# Mutational analysis of a minibinder against a SmpA / OmlA family protein

The target is a SmpA / OmlA family protein from Betaproteobacteria.

Target sequence: MKQILKAAGRPLLSVLMLASLSACAGWGVGKVQPGEPEAQVRAELGAPTTVYQDGSQHLLEYQRGRMSQATHMARIDADGKLVSYEQVLTMQKFAEIKVGESNKEAVLRIVGQPHEKDYYPRTDLQAWSYGFKEGGVWDSFMTVYFDKSDIVRKMENGPDPLRDPGGGRMHHHR

Starting binder sequence: MSKEKKERIEKKKKKLREKFEKILRAKFRNTTFESTEEYLKNQKAIEKFFKKYKRLLEKIEKQ

Predicted complex (target, then binder):
Amino acid sequence: MKQILKAAGRPLLSVLMLASLSACAGWGVGKVQPGEPEAQVRAELGAPTTVYQDGSQHLLEYQRGRMSQATHMARIDADGKLVSYEQVLTMQKFAEIKVGESNKEAVLRIVGQPHEKDYYPRTDLQAWSYGFKEGGVWDSFMTVYFDKSDIVRKMENGPDPLRDPGGGRMHHHR
Amino acid sequence: MSKEKKERIEKKKKKLREKFEKILRAKFRNTTFESTEEYLKNQKAIEKFFKKYKRLLEKIEKQ
């Protein structure tokens, strides 16, 4: 009689909790609000992909994968409270990158980890590339090029090669 | 809305998208920016292009 109570409770509860969590689609948009403690943000969104420091604040990166064209950043203030939660793979966020000034750490804080990394030995450039939905409509590919000092040298925008079979990536040799 | 009307609207939307994709690739494909000023100019131009597309798409959906 003592063994009946062990079998009935735990597997069903675990399944219900997992099913309830998996029903929360949409990249966590609308699940978190400014002012929420970081512990609650992490409970709702899961473990961040990467964490960045930004002065007294820090950023929780949620990279949704190459094919999703989405990365979200949760900004946490010095008191451990959510300031903002936003999609960063946008035309507007790429415009925050300053050619000739931004380094790799600045680019990471603005748009997060790249989907692809390449190196071009002829020009000695490292390249970080991001697939994104440009203007909310078109499948595009932004590449940020860094010189040997890890400073943004140029940026290149074109069709996303994985979503546009006729429009491969353009590589300008310099 | 009838099935025939829905199919006609979807065909028009597909044709509009194909037309704008062709222009996008011809005009904005493989654009390189060696300064932030160059990128900001391109951003303004492509925003106008997308706004026009979205307006035409809305007109089709209202038919």
């Amino acid at each position: 009689m003592k063994q009946i109570l062990k079998a009935a409770g735990r597997p069903l509860l675990s399944v219900l909790m997992l099913a309830s969590l998996s029903a929360c689609a949409g990249w966590g948009v609308g699940k978190v609000q400014p002012g929420e403690p970081e512990a609650q943000v992490r409970a709702e969104l899961g473990a961040p992909t990467t964490v960045y420091q930004d002065g007294s604040q820090h950023l929780l990166e949620y990279q949704r994968g190459r094919m999703s064209q989405a990365t979200h950043m949760a900004r946490i203030d010095a008191d451990g409270k959510l300031v903002s939660y936003e999609q960063v793979l946008t035309m507007q966020k790429f415009a925050e990158i300053k050619v000739g000034e931004s380094n790799k750490e600045a680019v990471l804080r603005i748009v997060g980890q790249p989907h692809e990394k390449d190196y071009y030995p002829r020009t000695d450039l490292q390249a970080w590339s991001y697939g994104f939905k440009e203007g909310g409509v078109w499948d595009s590919f932004m590449t940020v090029y860094f010189d040997k000092s890890d400073i943004v040298r140029k940026m290149e925008n074109g069709p996303d090669p994985l979503r546009d079979p006729g429009g491969g990536r353009m590589h300008h040799h310099r | 809305m009838s099935k025939e009307k829905k199919e006609r609207i979807e065909k028009k939307k597909k044709k509009l998208r194909e037309k704008f994709e062709k222009i996008l690739r011809a005009k904005f494909r493989n654009t390189t920016f060696e300064s932030t000023e160059e990128y900001l100019k391109n951003q303004k131009a492509i925003e106008k292009f997308f706004k026009k597309y979205k307006r035409l798409l809305e007109k089709i959906e209202k038919q």

All binding outcomes rest on interface scores from predicted structures, so neither the structures nor the outcomes are measured.

## Step 1

The binder receives Phe20Trp, Glu21Ser, Asn30Ile and Phe50Asp. Its Phe20 and Glu21 lie against target Trp138, its strand residue Asn30 pairs with the backbone of target Asn157, and its Phe50 contacts target Met91, Glu134, Gly135 and Trp138.

Predicted binding is essentially unchanged, and the starting design remains the parent sequence. Trp20 and Ser21 still meet target Trp138, Asp50 hydrogen-bonds to it, and Ile30 exchanges its backbone pairing for contact with target Glu156. Gains and losses may cancel.

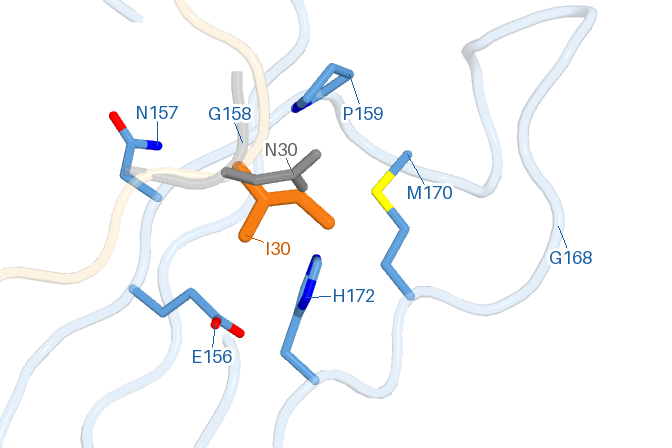
Asn30Ile, with the old side chain in gray, the new one in orange and target residues, including Glu156 and Asn157, in blue. Here and below, any dashes link polar atoms that lie close in one sampled model; the description keeps to bonds found in a majority of the models.

## Step 2

Ser35Ala, Thr36Leu, Gln43Leu and Phe50Ile alter the binder's second helix and the preceding loop. Ser35 grazes target Val99, while Thr36 and Gln43 hydrogen-bond to the target backbone at Val99 and Met91, respectively. Phe50 spans target Met91 and Trp138.

The predicted effect is strongly negative, with no reliable binding mode. Leucine side chains cannot form those hydrogen bonds, which may contribute, although no mutation is isolated.

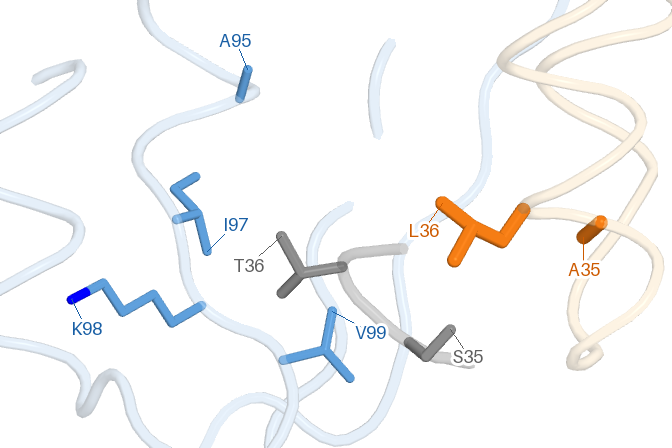
Thr36Leu and Ser35Ala overlaid on the parent pose, near target Ile97, Lys98 and Val99.

## Step 3

The binder mutations are Lys6Arg, Arg29His, Glu34Leu and Tyr53Phe. Lys6 has no stable target contact. In the loops, Arg29 rests on target Pro159 and Glu34 skims target Val99, Arg153 and Lys154. Tyr53 covers target Val137 and Trp138.

The set is predicted to improve binding, and this variant becomes the parent sequence. His29 hydrogen-bonds to target Glu134 and Ser140 while lying against Gly158 and Pro159. Leu34 meets target Lys154, Phe53 retains target Trp138, and Arg6 stays uninvolved. A compact ring that both packs and hydrogen-bonds plausibly suits position 29, though the credit cannot be assigned to it alone.

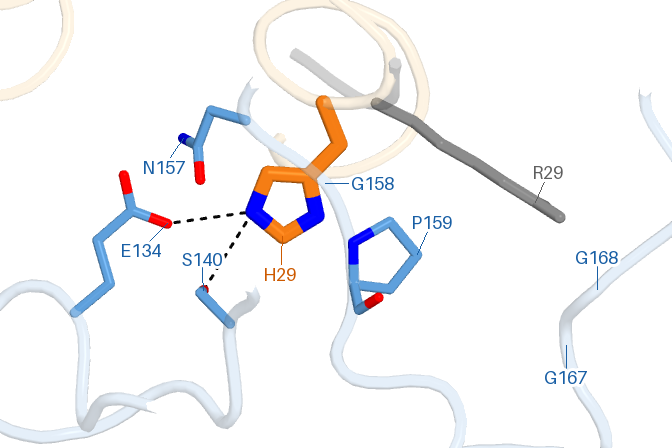
Arg29His among target Glu134, Ser140, Gly158 and Pro159.

## Step 4

Arg17Phe, Tyr39Phe and Glu61Leu modify the binder's helices. Arg17 touches target Trp138, and Glu61 has no lasting partner. Tyr39 hydrogen-bonds to the backbone of target Met91 and sits among target Phe94, Ala95, Met142 and Met155.

The modelled interaction gets weaker. Phe17 contacts target Val137 and Trp138, and Leu61 remains free. Phe39 keeps the hydrophobic packing but lacks the hydrogen bond, suggesting that the tyrosine hydroxyl helps position the second helix.

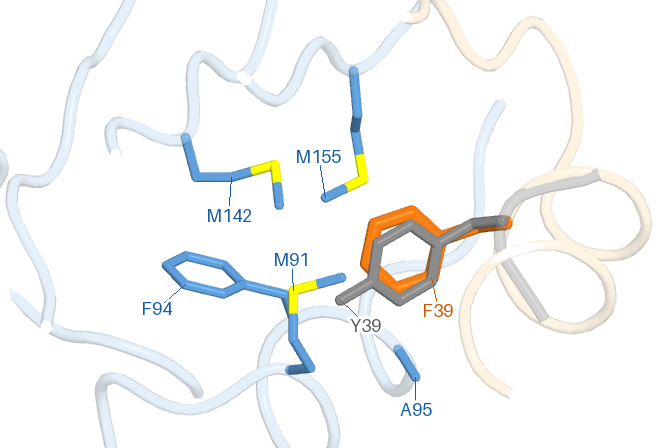
Tyr39Phe with target Met91, Phe94, Ala95, Met142 and Met155.

## Step 5

This step combines Phe28Leu, Asn30Ile and Leu40Tyr. Binder Phe28 and Leu40 make marginal contact with target Asn157 and Ala95, respectively, and Asn30 pairs with the backbone of target Asn157.

The combination is predicted to impair binding severely, leaving the binder's placement uncertain. Since Asn30Ile is tolerated in step 1, the other mutations or the changed background may be responsible; the contacts do not settle this.

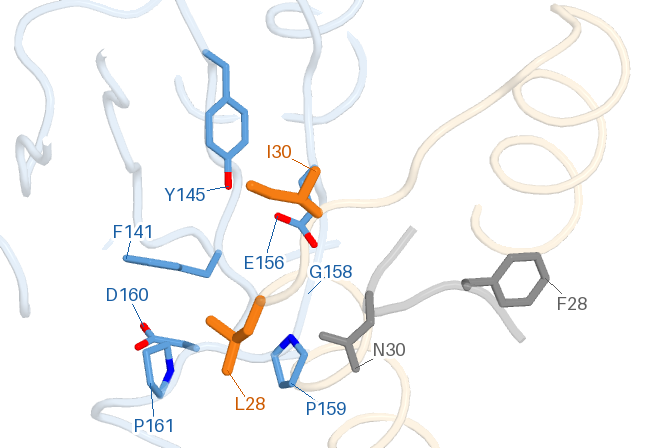
Asn30Ile and Phe28Leu overlaid on the parent pose, near target Glu156, Gly158 and Pro159.

## Step 6

Arg17Met, His29Thr, Asn30Asp and Tyr39Ile are introduced together. On the target, binder Arg17 meets Trp138, binder His29 bonds to Glu134 and Ser140, binder Asn30 pairs with Asn157, and binder Tyr39 fills the pocket beside Met91.

Predicted binding falls sharply, and no dependable complex emerges. Threonine and isoleucine probably lack the reach of the rings they replace.

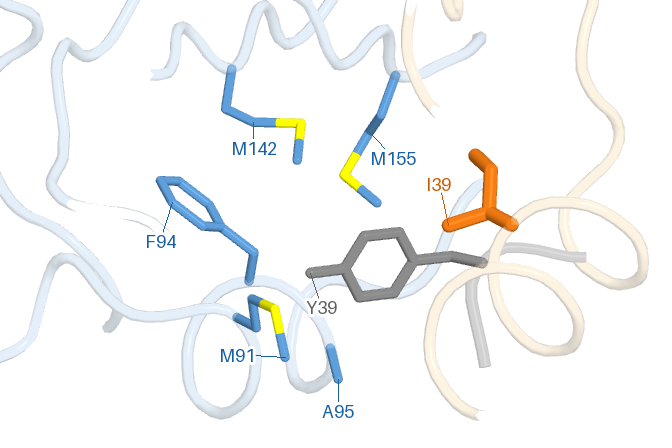
Tyr39Ile overlaid on the parent pose, with target Met91, Phe94 and Met142.

## Step 7

Thr32Val changes the binder's strand, and Gln43Leu and Phe50Tyr its second helix. Thr32 lies against target Lys154, Gln43 against target Met91, and Phe50 against target Met91, Glu134, Gly135 and Trp138.

These mutations are predicted to boost binding greatly and enter the parent sequence. Val32 contacts target Lys154 and Glu156, and Leu43 offers target Met91 a nonpolar partner. Tyr50 gives up target Met91 but keeps its other neighbors and hydrogen-bonds to target Glu134. That bond and better-matched packing may both contribute.

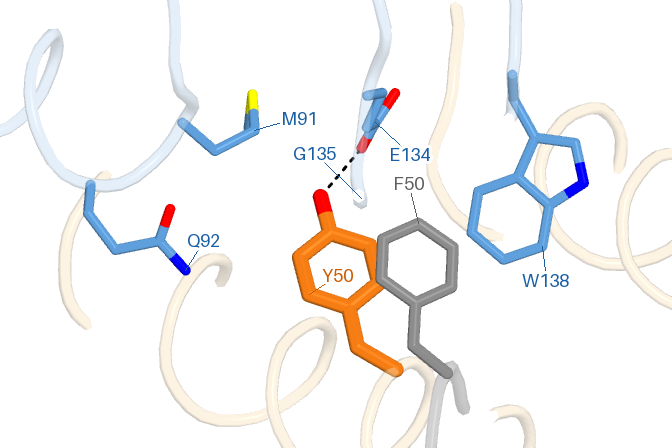
Phe50Tyr with target Met91, Glu134, Gly135 and Trp138.

## Step 8

Leu34Phe, Leu43Val and Phe53Leu resize hydrophobic binder residues. Leu34 touches target Lys154, Leu43 target Met91, and Phe53 target Val137 and Trp138.

The variant is far inferior by the score. Phe34 and Val43 keep the same partners, but Leu53 loses target Val137, and binder Tyr39 no longer hydrogen-bonds to target Met91. Smaller side chains at 43 and 53 may seat the second helix less well.

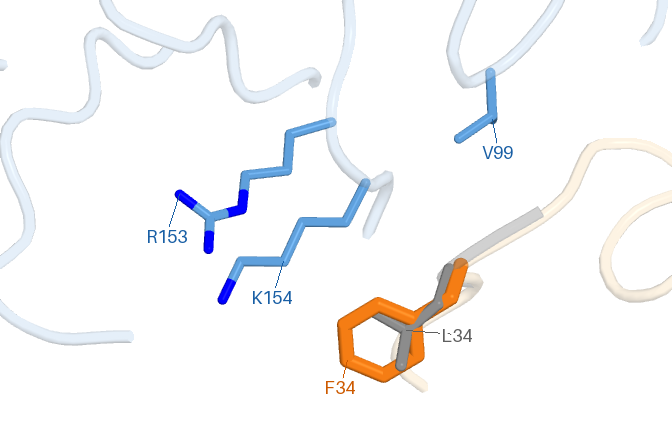
Leu34Phe beside target Val99, Arg153 and Lys154.

## Step 9

The binder takes Phe33Met, Thr36Leu, Ile46His and Phe49Leu. Phe33 pairs with the backbone of target Met155 and lies across target Met155 and Asn157. Thr36 bonds to target Val99, Ile46 brushes target Glu134, and Phe49 contacts target Trp138.

The modelled interaction becomes much weaker, without a well-defined arrangement. Losing aromatic packing together with the Thr36 hydroxyl is a plausible cause.

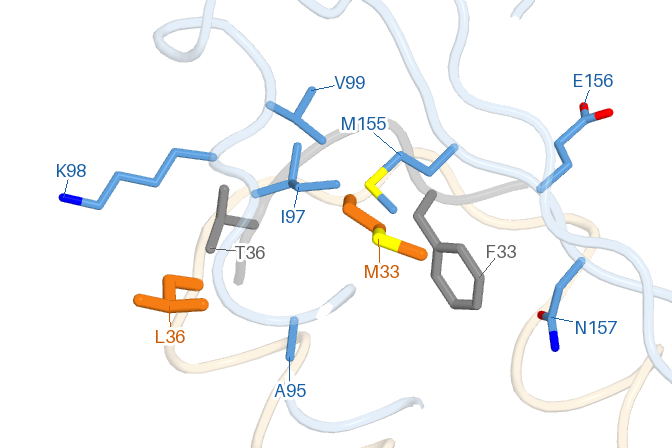
Phe33Met and Thr36Leu near target Val99, Met155 and Asn157.

## Step 10

Asn30Glu and Val32Phe in the binder's strand accompany Asn42Val and Phe53Glu in its second helix. Asn30 pairs with target Asn157, Val32 contacts target Lys154 and Glu156, Asn42 just reaches target Met91, and Phe53 covers target Val137 and Trp138.

A large negative effect is predicted, and the binder cannot be placed reliably. Glu53 would bring charge to a nonpolar patch, and Phe32 may crowd the paired strands.

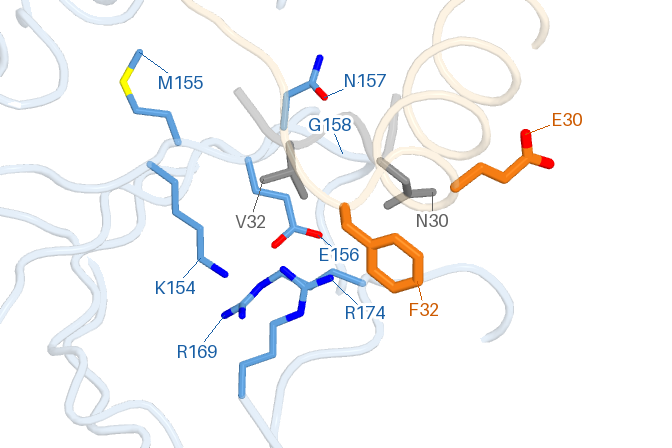
Asn30Glu and Val32Phe overlaid on the parent pose, along target Lys154 to Gly158.

## Step 11

The mutations are Phe20Thr, Arg25Tyr, Thr31Ile and Tyr50Arg. Binder Phe20 and Tyr50 contact target Trp138, with Tyr50 also bonding to target Glu134. Arg25 forms a salt bridge with target Asp164, and Thr31 pairs with target Asn157.

Together they are predicted to diminish binding substantially. Thr20 has no stable contact, Arg50 only skims the target, and Tyr25 rests on target Pro159 without the salt bridge. Ile31 preserves the backbone pairing, so the other mutations are the likelier causes.

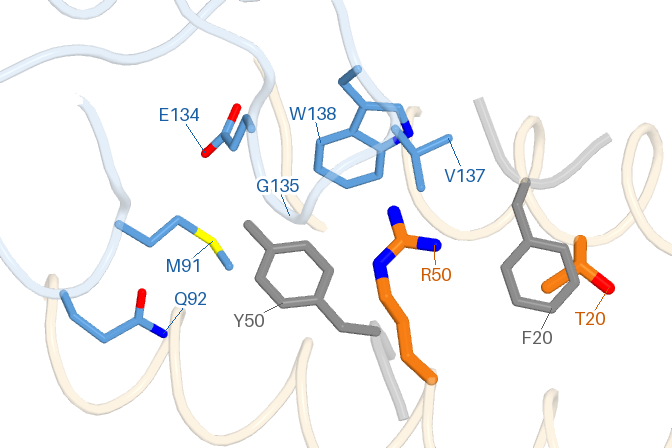
Tyr50Arg and Phe20Thr around target Glu134, Val137 and Trp138.

## Step 12

Phe20Val, Tyr39Arg and Phe49Leu replace aromatic binder residues. Phe20 and Phe49 adjoin target Trp138, while Tyr39 occupies the pocket lined by target Met91, Phe94, Ala95, Met142 and Met155.

By the score, this variant is greatly inferior, and its contacts are unresolved. A charged arginine probably suits the hydrophobic pocket poorly, and the smaller residues would cover less of target Trp138.

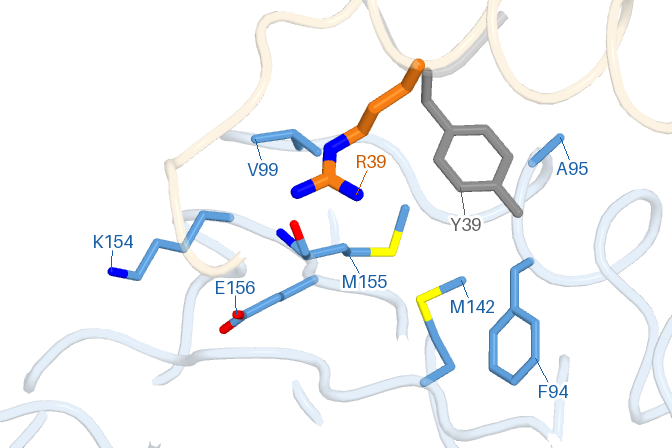
Tyr39Arg overlaid on the parent pose, with target Phe94, Met142 and Met155.

## Step 13

Asn30Gly, Thr31Ile, Ile46Ala and Phe53Tyr are applied to the binder. Asn30 and Thr31 pair with the backbone of target Asn157, Ile46 grazes target Glu134, and Phe53 lies on target Val137 and Trp138.

The predicted effect is about neutral, and the parent sequence is retained. Gly30 keeps the pairing, Ile31 makes only faint contact, Ala46 has no steady partner, and Tyr53 preserves the ring's packing. Bonding through the backbone may explain why position 30 can do without a side chain.

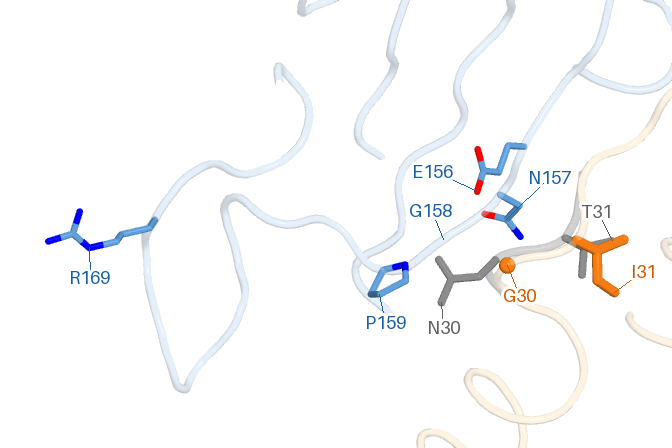
Asn30Gly and Thr31Ile beside target Glu156, Asn157 and Gly158.

## Step 14

This step introduces Leu24Lys, Asn30Trp and Thr36Leu. Binder Leu24 contacts target Glu134 and Trp138, while Asn30 and Thr36 bond to the target backbone at Asn157 and Val99, respectively.

The modelled interaction gets far weaker, and the binder shifts. Lys24 forms a salt bridge with target Glu134 and a hydrogen bond with target Asn157. Trp30 meets target Met91, and Leu36 target Ala95 and Glu96. These contacts apparently do not offset the lost pairing at position 30 and the lost salt bridge from binder Arg25 to target Asp164.

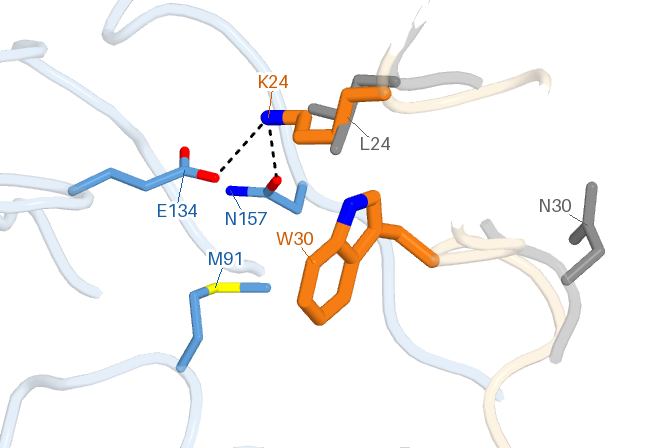
Asn30Trp and Leu24Lys with target Met91, Glu134 and Asn157, the parent binder overlaid on the new pose.

## Step 15

His29Met, Asn30Arg, Ser35Leu and Phe53Ser are combined. Binder His29 bonds to target Glu134 and rests on target Gly158 and Pro159. Asn30 pairs with target Asn157, Ser35 lightly contacts target Val99, and Phe53 covers target Val137 and Trp138.

Binding is predicted to be heavily impaired, with no credible docked structure. Methionine cannot reproduce the histidine's hydrogen bond and serine offers little nonpolar surface, either of which may matter.

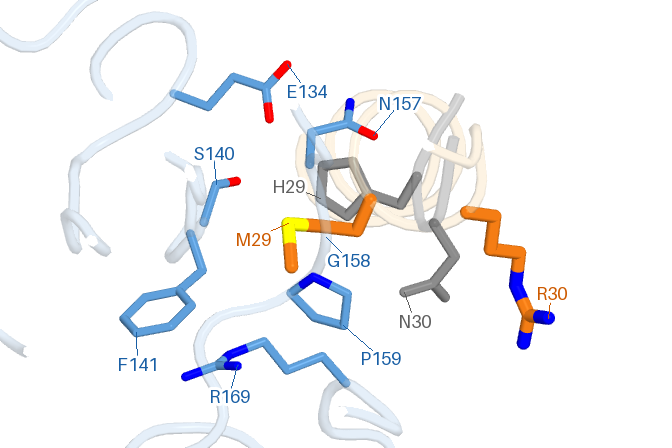
His29Met and Asn30Arg overlaid on the parent pose, near target Glu134, Asn157 and Pro159.

## Step 16

The binder receives Phe20Tyr, Glu21Leu, Asn30Asp and Phe53Leu. Phe20, Glu21 and Phe53 surround target Trp138, Phe53 also touches target Val137, and Asn30 pairs with target Asn157.

The predicted effect is strongly negative, and no trustworthy placement results. Asn30Asp and Phe53Leu also occur in the unfavorable steps 6 and 8, respectively, which casts suspicion on both without isolating either.

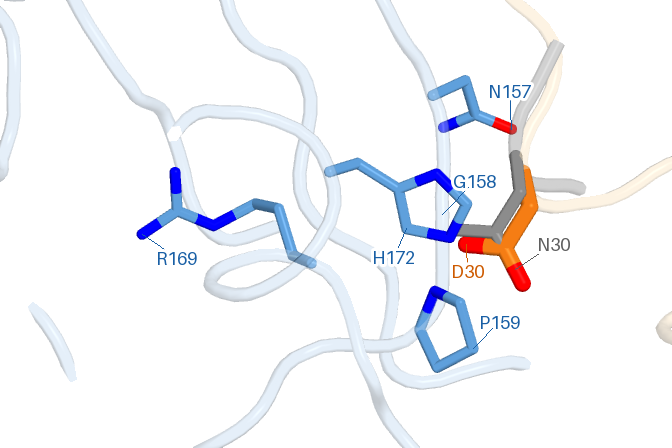
Asn30Asp near target Asn157, Gly158 and Pro159.

## Final design and predicted preferences

The best design is that of step 7, carrying Lys6Arg, Arg29His, Thr32Val, Glu34Leu, Gln43Leu, Phe50Tyr and Tyr53Phe. It is far superior to the start by the score, and its interface is predicted with confidence.

Final binder sequence: MSKEKRERIEKKKKKLREKFEKILRAKFHNTVFLSTEEYLKNLKAIEKFYKKFKRLLEKIEKQ

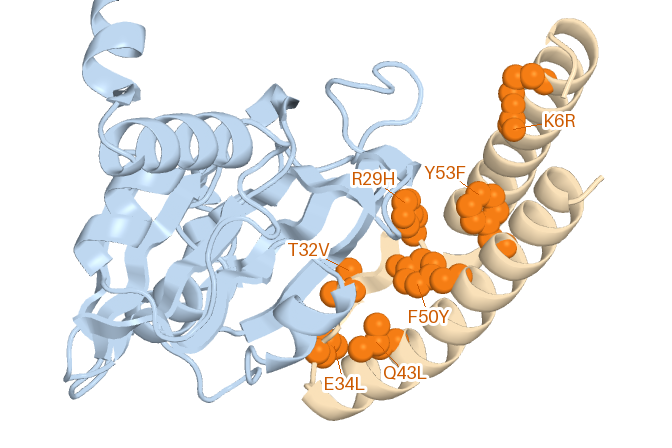
The final complex, with the target in pale blue, the binder in pale orange and side chains that differ from the start as orange spheres.

Because mutations always come in groups, preferences at single positions are inferences. The predictions favor a binder strand at positions 30 to 33 that pairs with the backbone of target Met155 and Asn157. Nonpolar Val32, Phe33 and Leu34 on the binder add packing along target Lys154 to Asn157.

They also favor enclosing target Trp138 with binder Phe20, Leu24, Phe49, Tyr50 and either phenylalanine or tyrosine at 53. Near target Met91, the preferred binder residues are Leu43 and Tyr39, whose ring fills the hydrophobic pocket while its hydroxyl reaches the backbone. Polar links complete the modelled interface: binder His29 and Tyr50 to target Glu134, binder Thr36 to the backbone of target Val99, and binder Arg25 to target Asp164.

The predictions argue against replacing binder Tyr39, placing leucine at 36, removing the aromatic rings at 20, 49 or 53, and trading the packing at 24 or 50 for a positive charge.